Side-chain swaps in a minibinder against a bacterial toxin

The target is a bacterial toxin with this sequence: MPRITRRPLAEADILEVWDYIADDSIDAADRWVDRPDEQLRLLAAQPMMGRARDELAPGVRSFPFGRYVVFYAPLDDGIDVIRVLHGARDVHAVFEPGQ

The starting binder, 63 residues long, reads: SENVSFEEFEKALEKVRAKKGDDAEILYEYGKEMLEAEKNGDTEFSDPAYVLNVYKVLLKMLQ

Structure prediction before any mutation:
């Protein structure tokens, strides 16, 4: 089974997306959470499927899941999920963390 | 270097849907979304690099 690790910010991102959707429908939010888990499993089995995004940070790749984009780094045996962001967000601002 | 037409992509996608289980269903849904994005001019989801990467996975599933 491919390994999936999630950085703390990615876990927070997933909860934030869930909360945003759940404001309109708990049912829709629960379905959204199930969908990323299946998609992450597929991506972890095929870690080079995403687009290289080295302009954001070295070794980062991205793959769109509906209106959201998963940012991850390939591992030898899976993926490390860095962020999960709404596709309309300015990703450069997100990858330029403040001090 | 490597390229795939959307016609070739769609043919591979239909074969994967017909022959594979849960992973094939997920990839089929993604591929249909990518084809629809191409029709609508959505370059973020129909980027040729994404399409080629997914196509290679489809071929791997068909072997």
């Amino acid at each position: 089974m491919p390994r999936i690790t999630r950085r703390p910010l990615a876990e927070a991102d997933i909860l934030e997306v869930w909360d945003y959707i759940a404001d309109d429908s708990i049912d829709a939010a629960d379905r959204w959470v199930d969908r990323p888990d299946e998609q992450l499993r597929l991506l972890a089995a095929q870690p080079m499927m995403g687009r290289a995004r080295d302009e954001l940070a070295p070794g980062v790749r991205s793959f769109p899941f509906g209106r959201y984009v998963v940012f991850y780094a390939p591992l030898d045996d899976g993926i490390d999920v860095i962020r999960v962001l709404h596709g309309a967000r300015d990703v450069h601002a997100v990858f330029e963390p403040g001090q | 270097s490597e390229n795939v037409s959307f016609e070739e992509f769609e043919k591979a996608l239909e074969k994967v849907r017909a022959k594979k289980g849960d992973d094939a269903e997920i990839l089929y849904e993604y591929g249909k979304e990518m084809l629809e994005a191409e029709k609508n001019g959505d370059t973020e989801f129909s980027d040729p690099a994404y399409v080629l990467n997914v196509y290679k996975v489809l071929l791997k599933m068909l072997q």

All structures and outcomes described here were computed, and none was measured.

The first step was L27K/Y50K/M61Q. The binder's Leu27, in helix 2, lay against the toxin's Leu42. In helix 3, Tyr50 covered the toxin's Gly50, Arg51 and Pro64, while Met61 had no lasting partner. Scoring placed the variant's predicted binding below that of the incumbent, the best design so far, which here was the starting binder. No reliable complex emerged. Lysine may suit neither a greasy patch nor the vicinity of an arginine, but the swaps could not be judged separately.

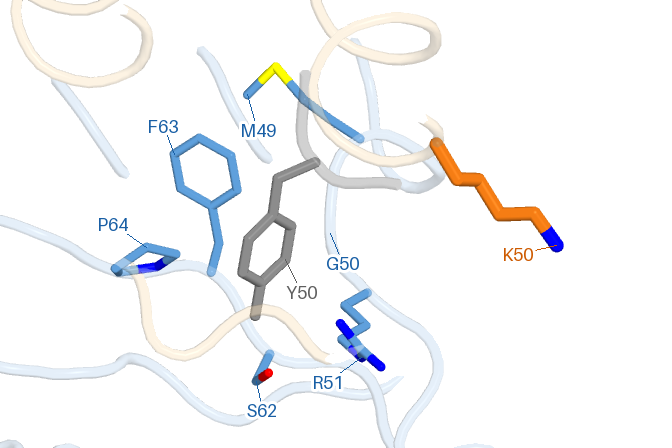
Y50K overlaid on the earlier pose near the toxin's Gly50, Arg51 and Pro64, with the old side chain gray, the new one orange and toxin residues blue. The close-ups each come from a single predicted structure, whose polar contacts are dashed; the discussion ignores those that don't recur across predictions.

L27M/D47E/N53F changed Leu27 along with loop residue Asp47, salt-bridged to the toxin's Arg51, and Asn53 of helix 3, which touched the toxin's Met49 and hydrogen-bonded to its Gly50 backbone. It yielded a binder predicted to grip less firmly than the incumbent. Its placement was uncertain. Phenylalanine, unable to make asparagine's hydrogen bond, was one suspect.

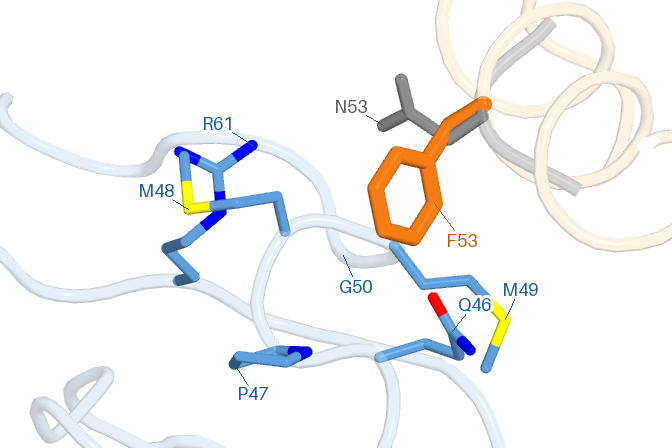
N53F overlaid on the earlier pose, beside the toxin's Met48, Met49 and Gly50.

N53W altered only that asparagine, the partner of the toxin's Met49 and Gly50. With it in place, the modelled binder appeared to underperform the incumbent. No dependable pose was found, perhaps because a large ring could not fit where a small amide had met the toxin's backbone.

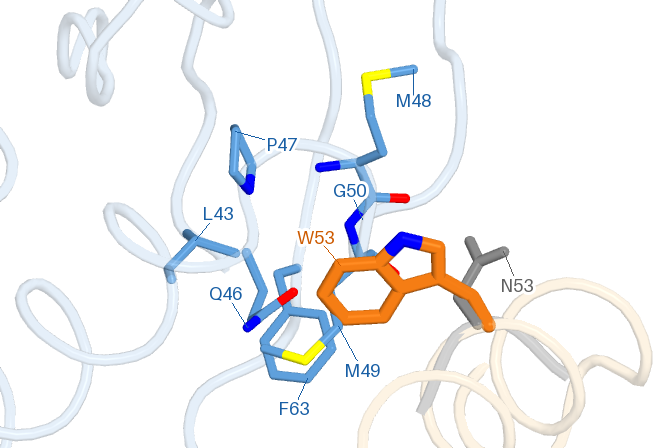
N53W overlaid on the earlier pose, near the toxin's Gln46, Met49 and Gly50.

Y30K replaced a helix 2 tyrosine resting against the toxin's Gln39 and Phe63. The complex was predicted to form about as readily as the incumbent's. Lysine kept both contacts and hydrogen-bonded to Gln39 and the toxin's Pro64 backbone, which may have offset the loss of the ring. The swap was not kept.

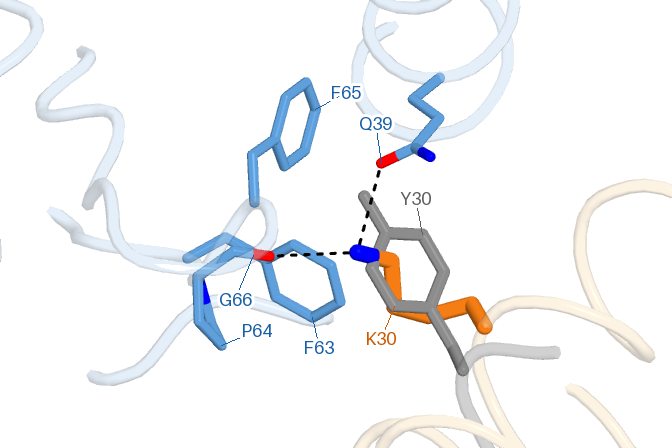
Y30K with the toxin's Gln39, Phe63 and Pro64.

F45W enlarged a loop phenylalanine that touched the toxin's Pro64. Computed binding came out roughly level with the incumbent's. The pose shifted, and tryptophan also reached the toxin's Gly66 and Arg67, hydrogen-bonding to the Gly66 backbone. These added contacts brought no clear benefit, and Phe45 stayed.

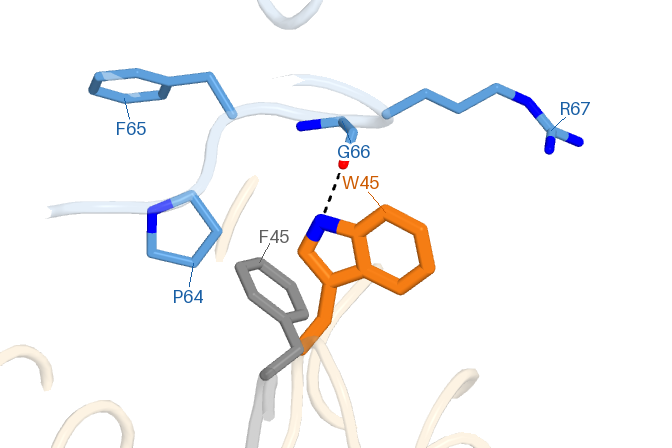
F45W with the toxin's Pro64, Gly66 and Arg67.

I26T changed a helix 2 isoleucine lying against the toxin's Glu38 and Leu42. It yielded a binder expected to grip about as firmly as the incumbent, and was set aside. Threonine kept Leu42 and traded Glu38 for Gln39, suggesting that a smaller branched residue could do much the same job.

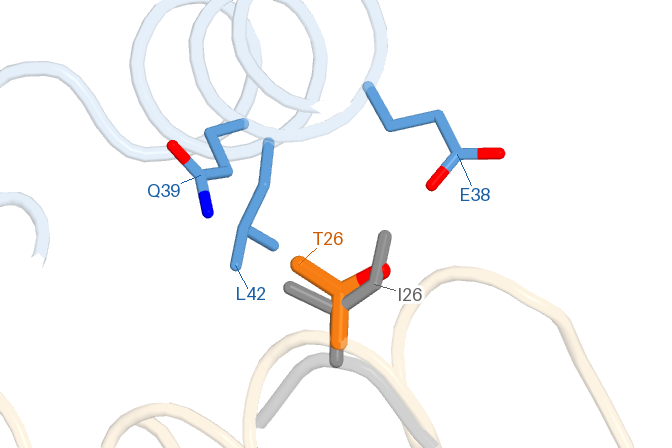
I26T with the toxin's Glu38, Gln39 and Leu42.

K60T shortened a helix 3 lysine that hydrogen-bonded to the toxin's Gln46. In the model, this binder appeared to match the incumbent, which stayed. Threonine made no persistent contact, so the lost bond was probably worth little, as is common for flexible surface side chains.

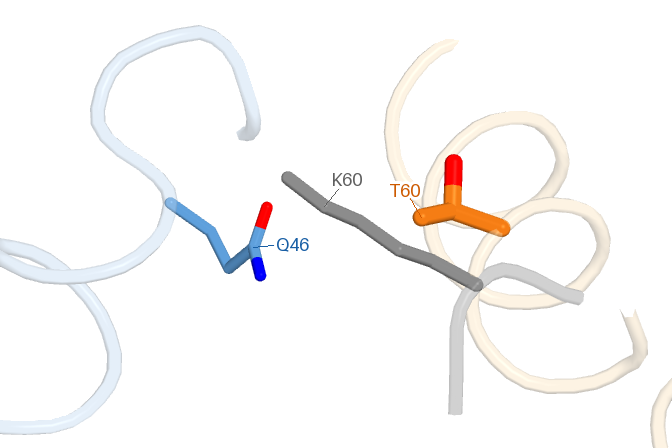
K60T beside the toxin's Gln46.

Y50S removed the binder's ring from the toxin's Gly50, Arg51 and Pro64. The complex was predicted to form about as readily as before. Serine had no steady partner, but the binder shifted: its Ile26 met the toxin's Phe63 and its Leu27 met Met49, while Phe45 left Pro64. This rearrangement may have compensated. Tyr50 was retained.

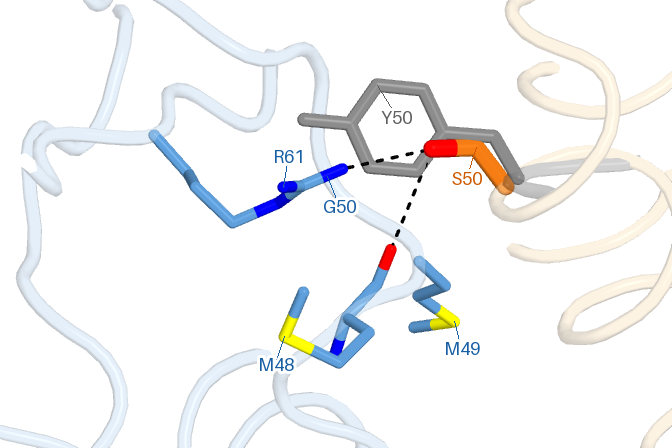
Y50S near the toxin's Met49, Gly50 and Arg61, with the old binder overlaid on the new pose.

D23L replaced a helix 2 aspartate touching the toxin's Leu42. Scoring put its predicted binding below the incumbent's. The binder could not be placed reliably, and the contacts did not explain why, since two leucines would ordinarily pair well.

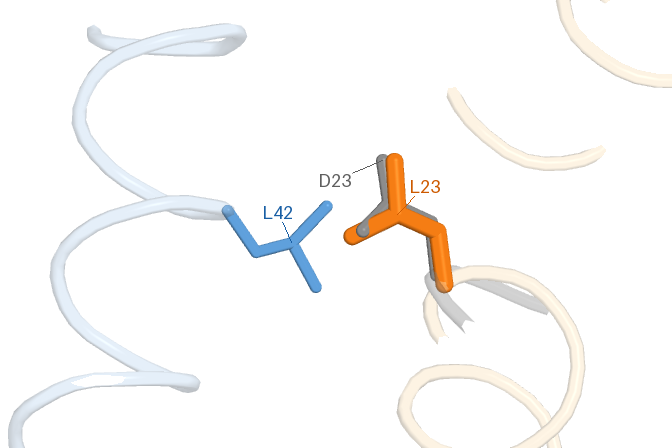
D23L overlaid on the earlier pose, beside the toxin's Leu42.

F45Y added a hydroxyl to the loop ring that touched the toxin's Pro64. It gave a predicted grip about as firm as the incumbent's, and was not adopted. Like tryptophan, tyrosine reached the toxin's Gly66 and hydrogen-bonded to its backbone, so that bond alone seemed insufficient to improve the design.

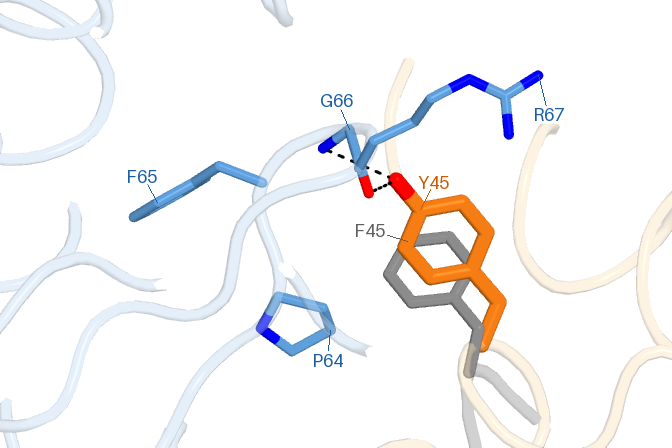
F45Y with the toxin's Pro64 and Gly66.

N53T changed the asparagine that met the toxin's Met49 and Gly50 backbone. The modelled binder appeared to match the incumbent, and Asn53 stayed. Threonine touched the toxin's Met48 instead, in a shifted pose where the binder's Ile26 met Phe63, Leu27 met Met49, and Phe45 moved from Pro64 to Arg51. Those contacts may have made up for the missing hydrogen bond.

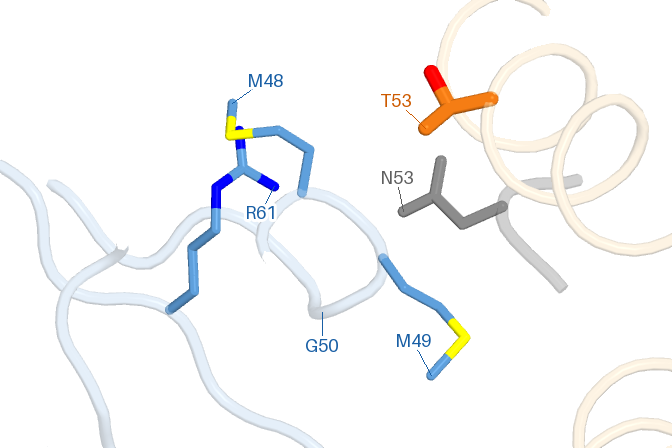
N53T with the toxin's Met48, Met49 and Gly50.

Y30M/F45W/N53Y changed the binder's partners for the toxin's Gln39 and Phe63, for Pro64, and for Met49 and Gly50, respectively. The complex was predicted to form less readily than the incumbent's. No trustworthy pose resulted. F45W had been tolerated alone, whereas every variant with a ring at position 53 had lost ground, making N53Y the likeliest cause.

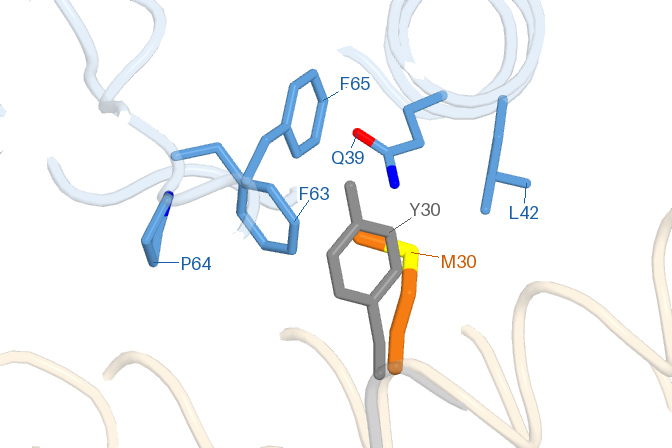
Y30M overlaid on the earlier pose, near the toxin's Gln39, Phe63 and Phe65.

Y30Q/E44I/A49E changed Tyr30, next to the toxin's Gln39 and Phe63; loop residue Glu44, which grazed the toxin's Gly87; and Ala49 of helix 3, which had no steady partner. Scoring placed its predicted binding above the incumbent's, and all three swaps were carried forward. Gln30 hydrogen-bonded to Gln39 and touched the toxin's Phe65, Ile44 brushed its Pro64 and Ala88, and Glu49 formed a salt bridge with its Arg51. The new charge pair was a plausible contributor, though no swap was tested alone.

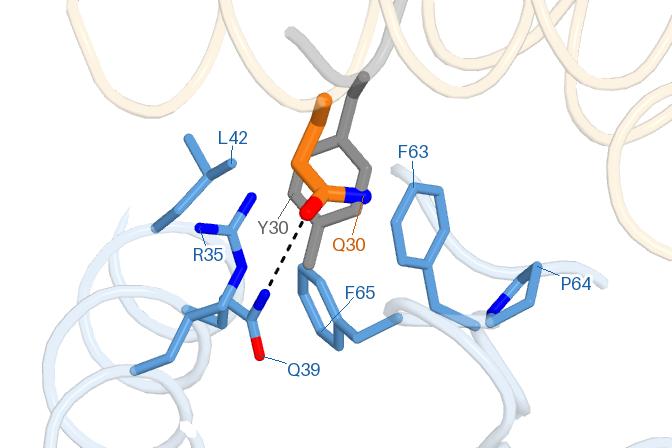
Y30Q with the toxin's Gln39, Phe63 and Phe65.

F45Q replaced the loop phenylalanine, which now lay against the toxin's Pro64, Phe65 and Gly66. It yielded a binder predicted to grip far more firmly, and this became the incumbent. Glutamine kept Pro64 and Gly66 and hydrogen-bonded to the Gly66 backbone, while the binder's Ile44 settled onto Pro64. Tryptophan and tyrosine had bonded to that backbone without benefit in the starting design, so the gain may have depended on glutamine's slimmer shape or on the newly changed neighbors.

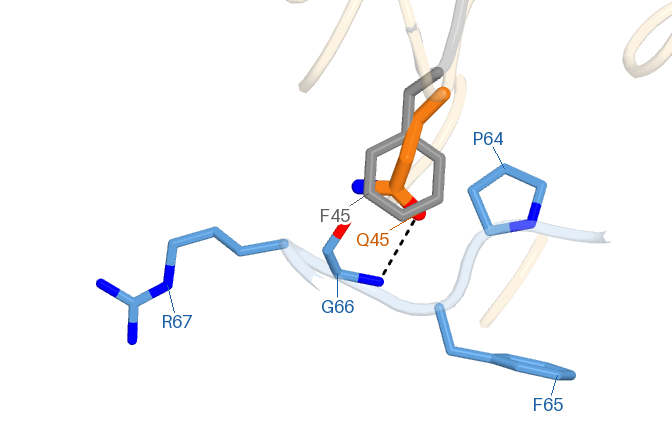
F45Q with the toxin's Pro64, Phe65 and Gly66.

I26V trimmed the isoleucine facing the toxin's Glu38 and Leu42. With it in place, the modelled binder appeared to match the incumbent. Valine kept both contacts, suggesting that isoleucine's extra carbon added little. The swap was not carried forward.

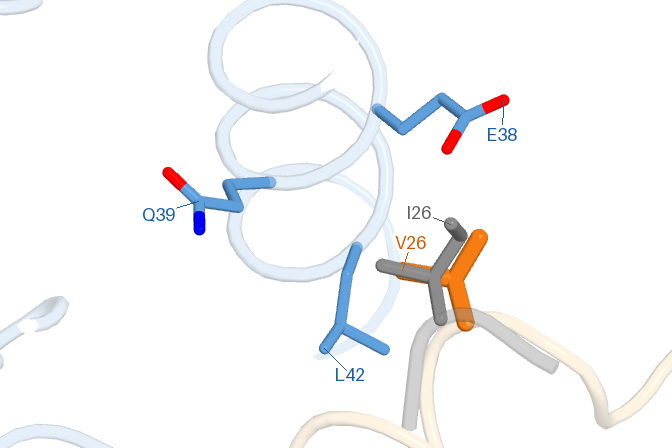
I26V with the toxin's Glu38 and Leu42.

N53A removed an amide that now hydrogen-bonded to the toxin's backbone at Met48, Met49 and Gly50. The complex was predicted to form far less readily than the incumbent's. Alanine still touched Met49 but lost those bonds, and the binder's Glu29 lost a salt bridge to the toxin's Arg35. The amide probably anchored this pose, although threonine had been tolerated in the starting design, with a change of pose.

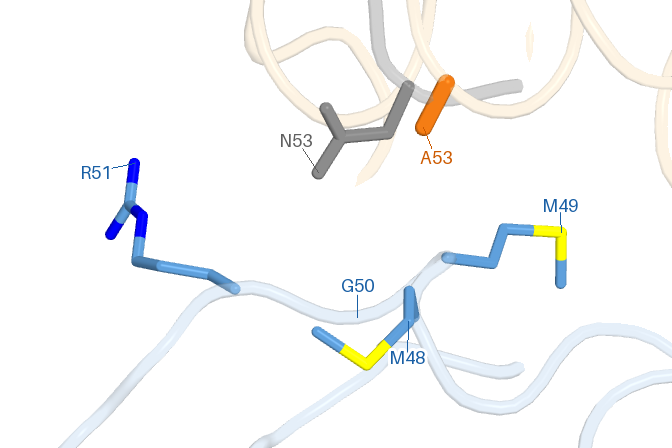
N53A with the toxin's Met48, Met49 and Gly50.

Q30V/M34W/Y50S changed three binder residues. Gln30 now touched the toxin's Phe63 and Phe65 and hydrogen-bonded to its Pro64 backbone, and Met34 of helix 2 grazed Phe63. Tyr50 spanned the toxin's Gly50, Arg51 and Ser62 through Pro64, hydrogen-bonding to Ser62. Computed binding fell below the incumbent's. Trp34 lay against Phe63 and Pro64, but Val30 kept only Phe63 and Ser50 merely skimmed the surface. The lost hydrogen bonds and coverage may have outweighed the new ring, though Y50S alone had been neutral in the starting design.

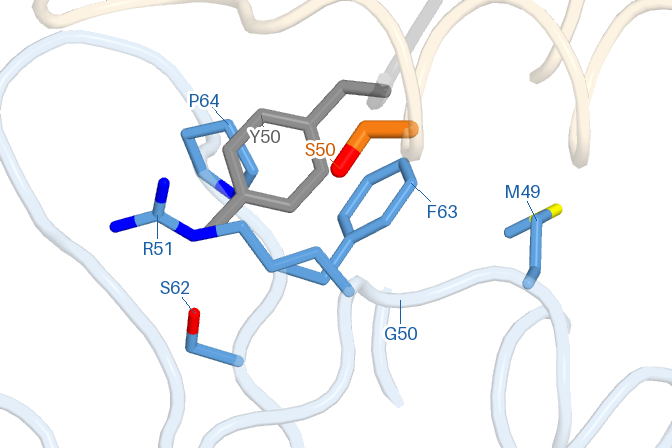
Y50S with the toxin's Arg51, Ser62, Phe63 and Pro64.

I26V/Y50G/K60Y changed Ile26, against the toxin's Glu38 and Leu42; Tyr50, with its broad footprint around the toxin's Ser62; and Lys60, now scarcely reaching the toxin's Gln46. It yielded a binder predicted to grip far less firmly than the incumbent. No credible pose was found. I26V alone had been harmless, and glycine both removed the ring and tends to destabilize helices, so Y50G was the chief suspect, with K60Y not excluded.

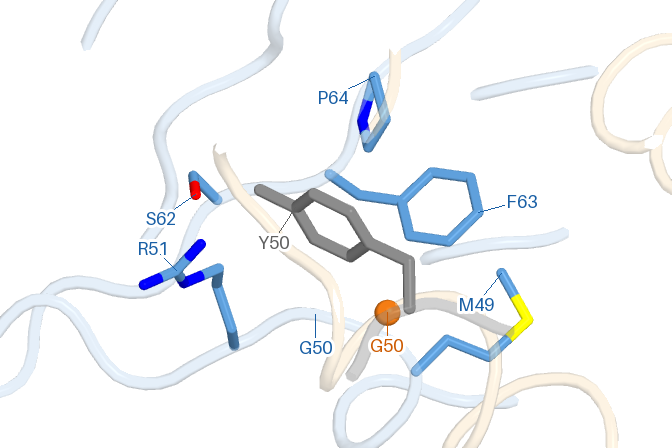
Y50G overlaid on the earlier pose, near the toxin's Arg51, Ser62 and Pro64.

I26L moved the branch point of the side chain facing the toxin's Glu38 and Leu42. With it in place, the modelled binder appeared to outbind the incumbent, and the swap was kept. Leucine held both contacts and added the toxin's Trp32 and Arg41. The binder's Glu29 and Gln30 also met Trp32, Gln30 through a hydrogen bond, although Glu29 gave up the toxin's Arg35 and Val57 left its Met49. Branching farther from the backbone probably gave leucine a reach that valine and threonine lacked.

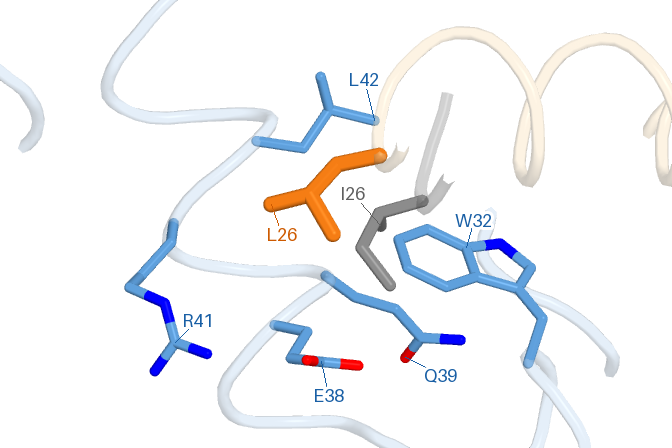
I26L with the toxin's Trp32, Glu38, Arg41 and Leu42.

The best design carried I26L/Y30Q/E44I/F45Q/A49E and was predicted to bind far better than the start, with a confidently modelled interface.

Its sequence was: SENVSFEEFEKALEKVRAKKGDDAELLYEQGKEMLEAEKNGDTIQSDPEYVLNVYKVLLKMLQ

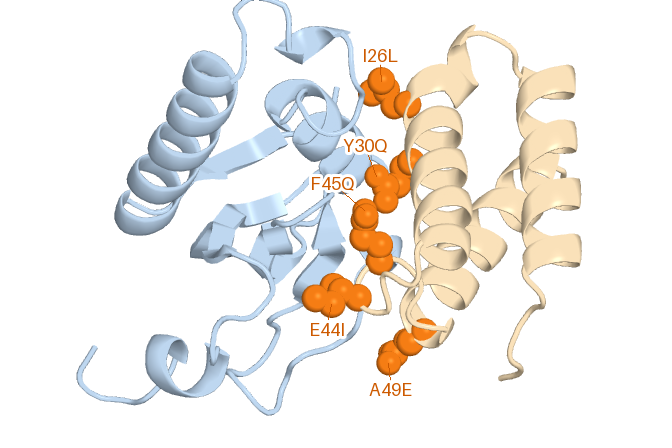
The final complex, with the toxin pale blue, the binder pale orange and the side chains that differ from the start as orange spheres.

Along the binder's helix 2, the predictions favored leucine at position 26, reaching the toxin's Trp32 and Leu42, with Leu27 alongside and Gln30 between the toxin's Trp32, Phe63 and Phe65. In the loop they favored glutamine over phenylalanine at 45, bonded to the toxin's Gly66 backbone, with Ile44 against its Pro64. The binder's acidic Asp47 and Glu49 flanked the toxin's Arg51, though Gln30, Ile44 and Glu49 earned their places only as a group. In helix 3, the favored arrangement had Asn53 bonded to the toxin's Met49 and Gly50 backbone and Tyr50 spread over its Arg51 and Ser62 through Pro64, while Lys60 seemed dispensable. The predictions argued against rings or alanine at binder position 53, leucine at 23 and, less certainly, shrinking Tyr50 once it had that broad footprint.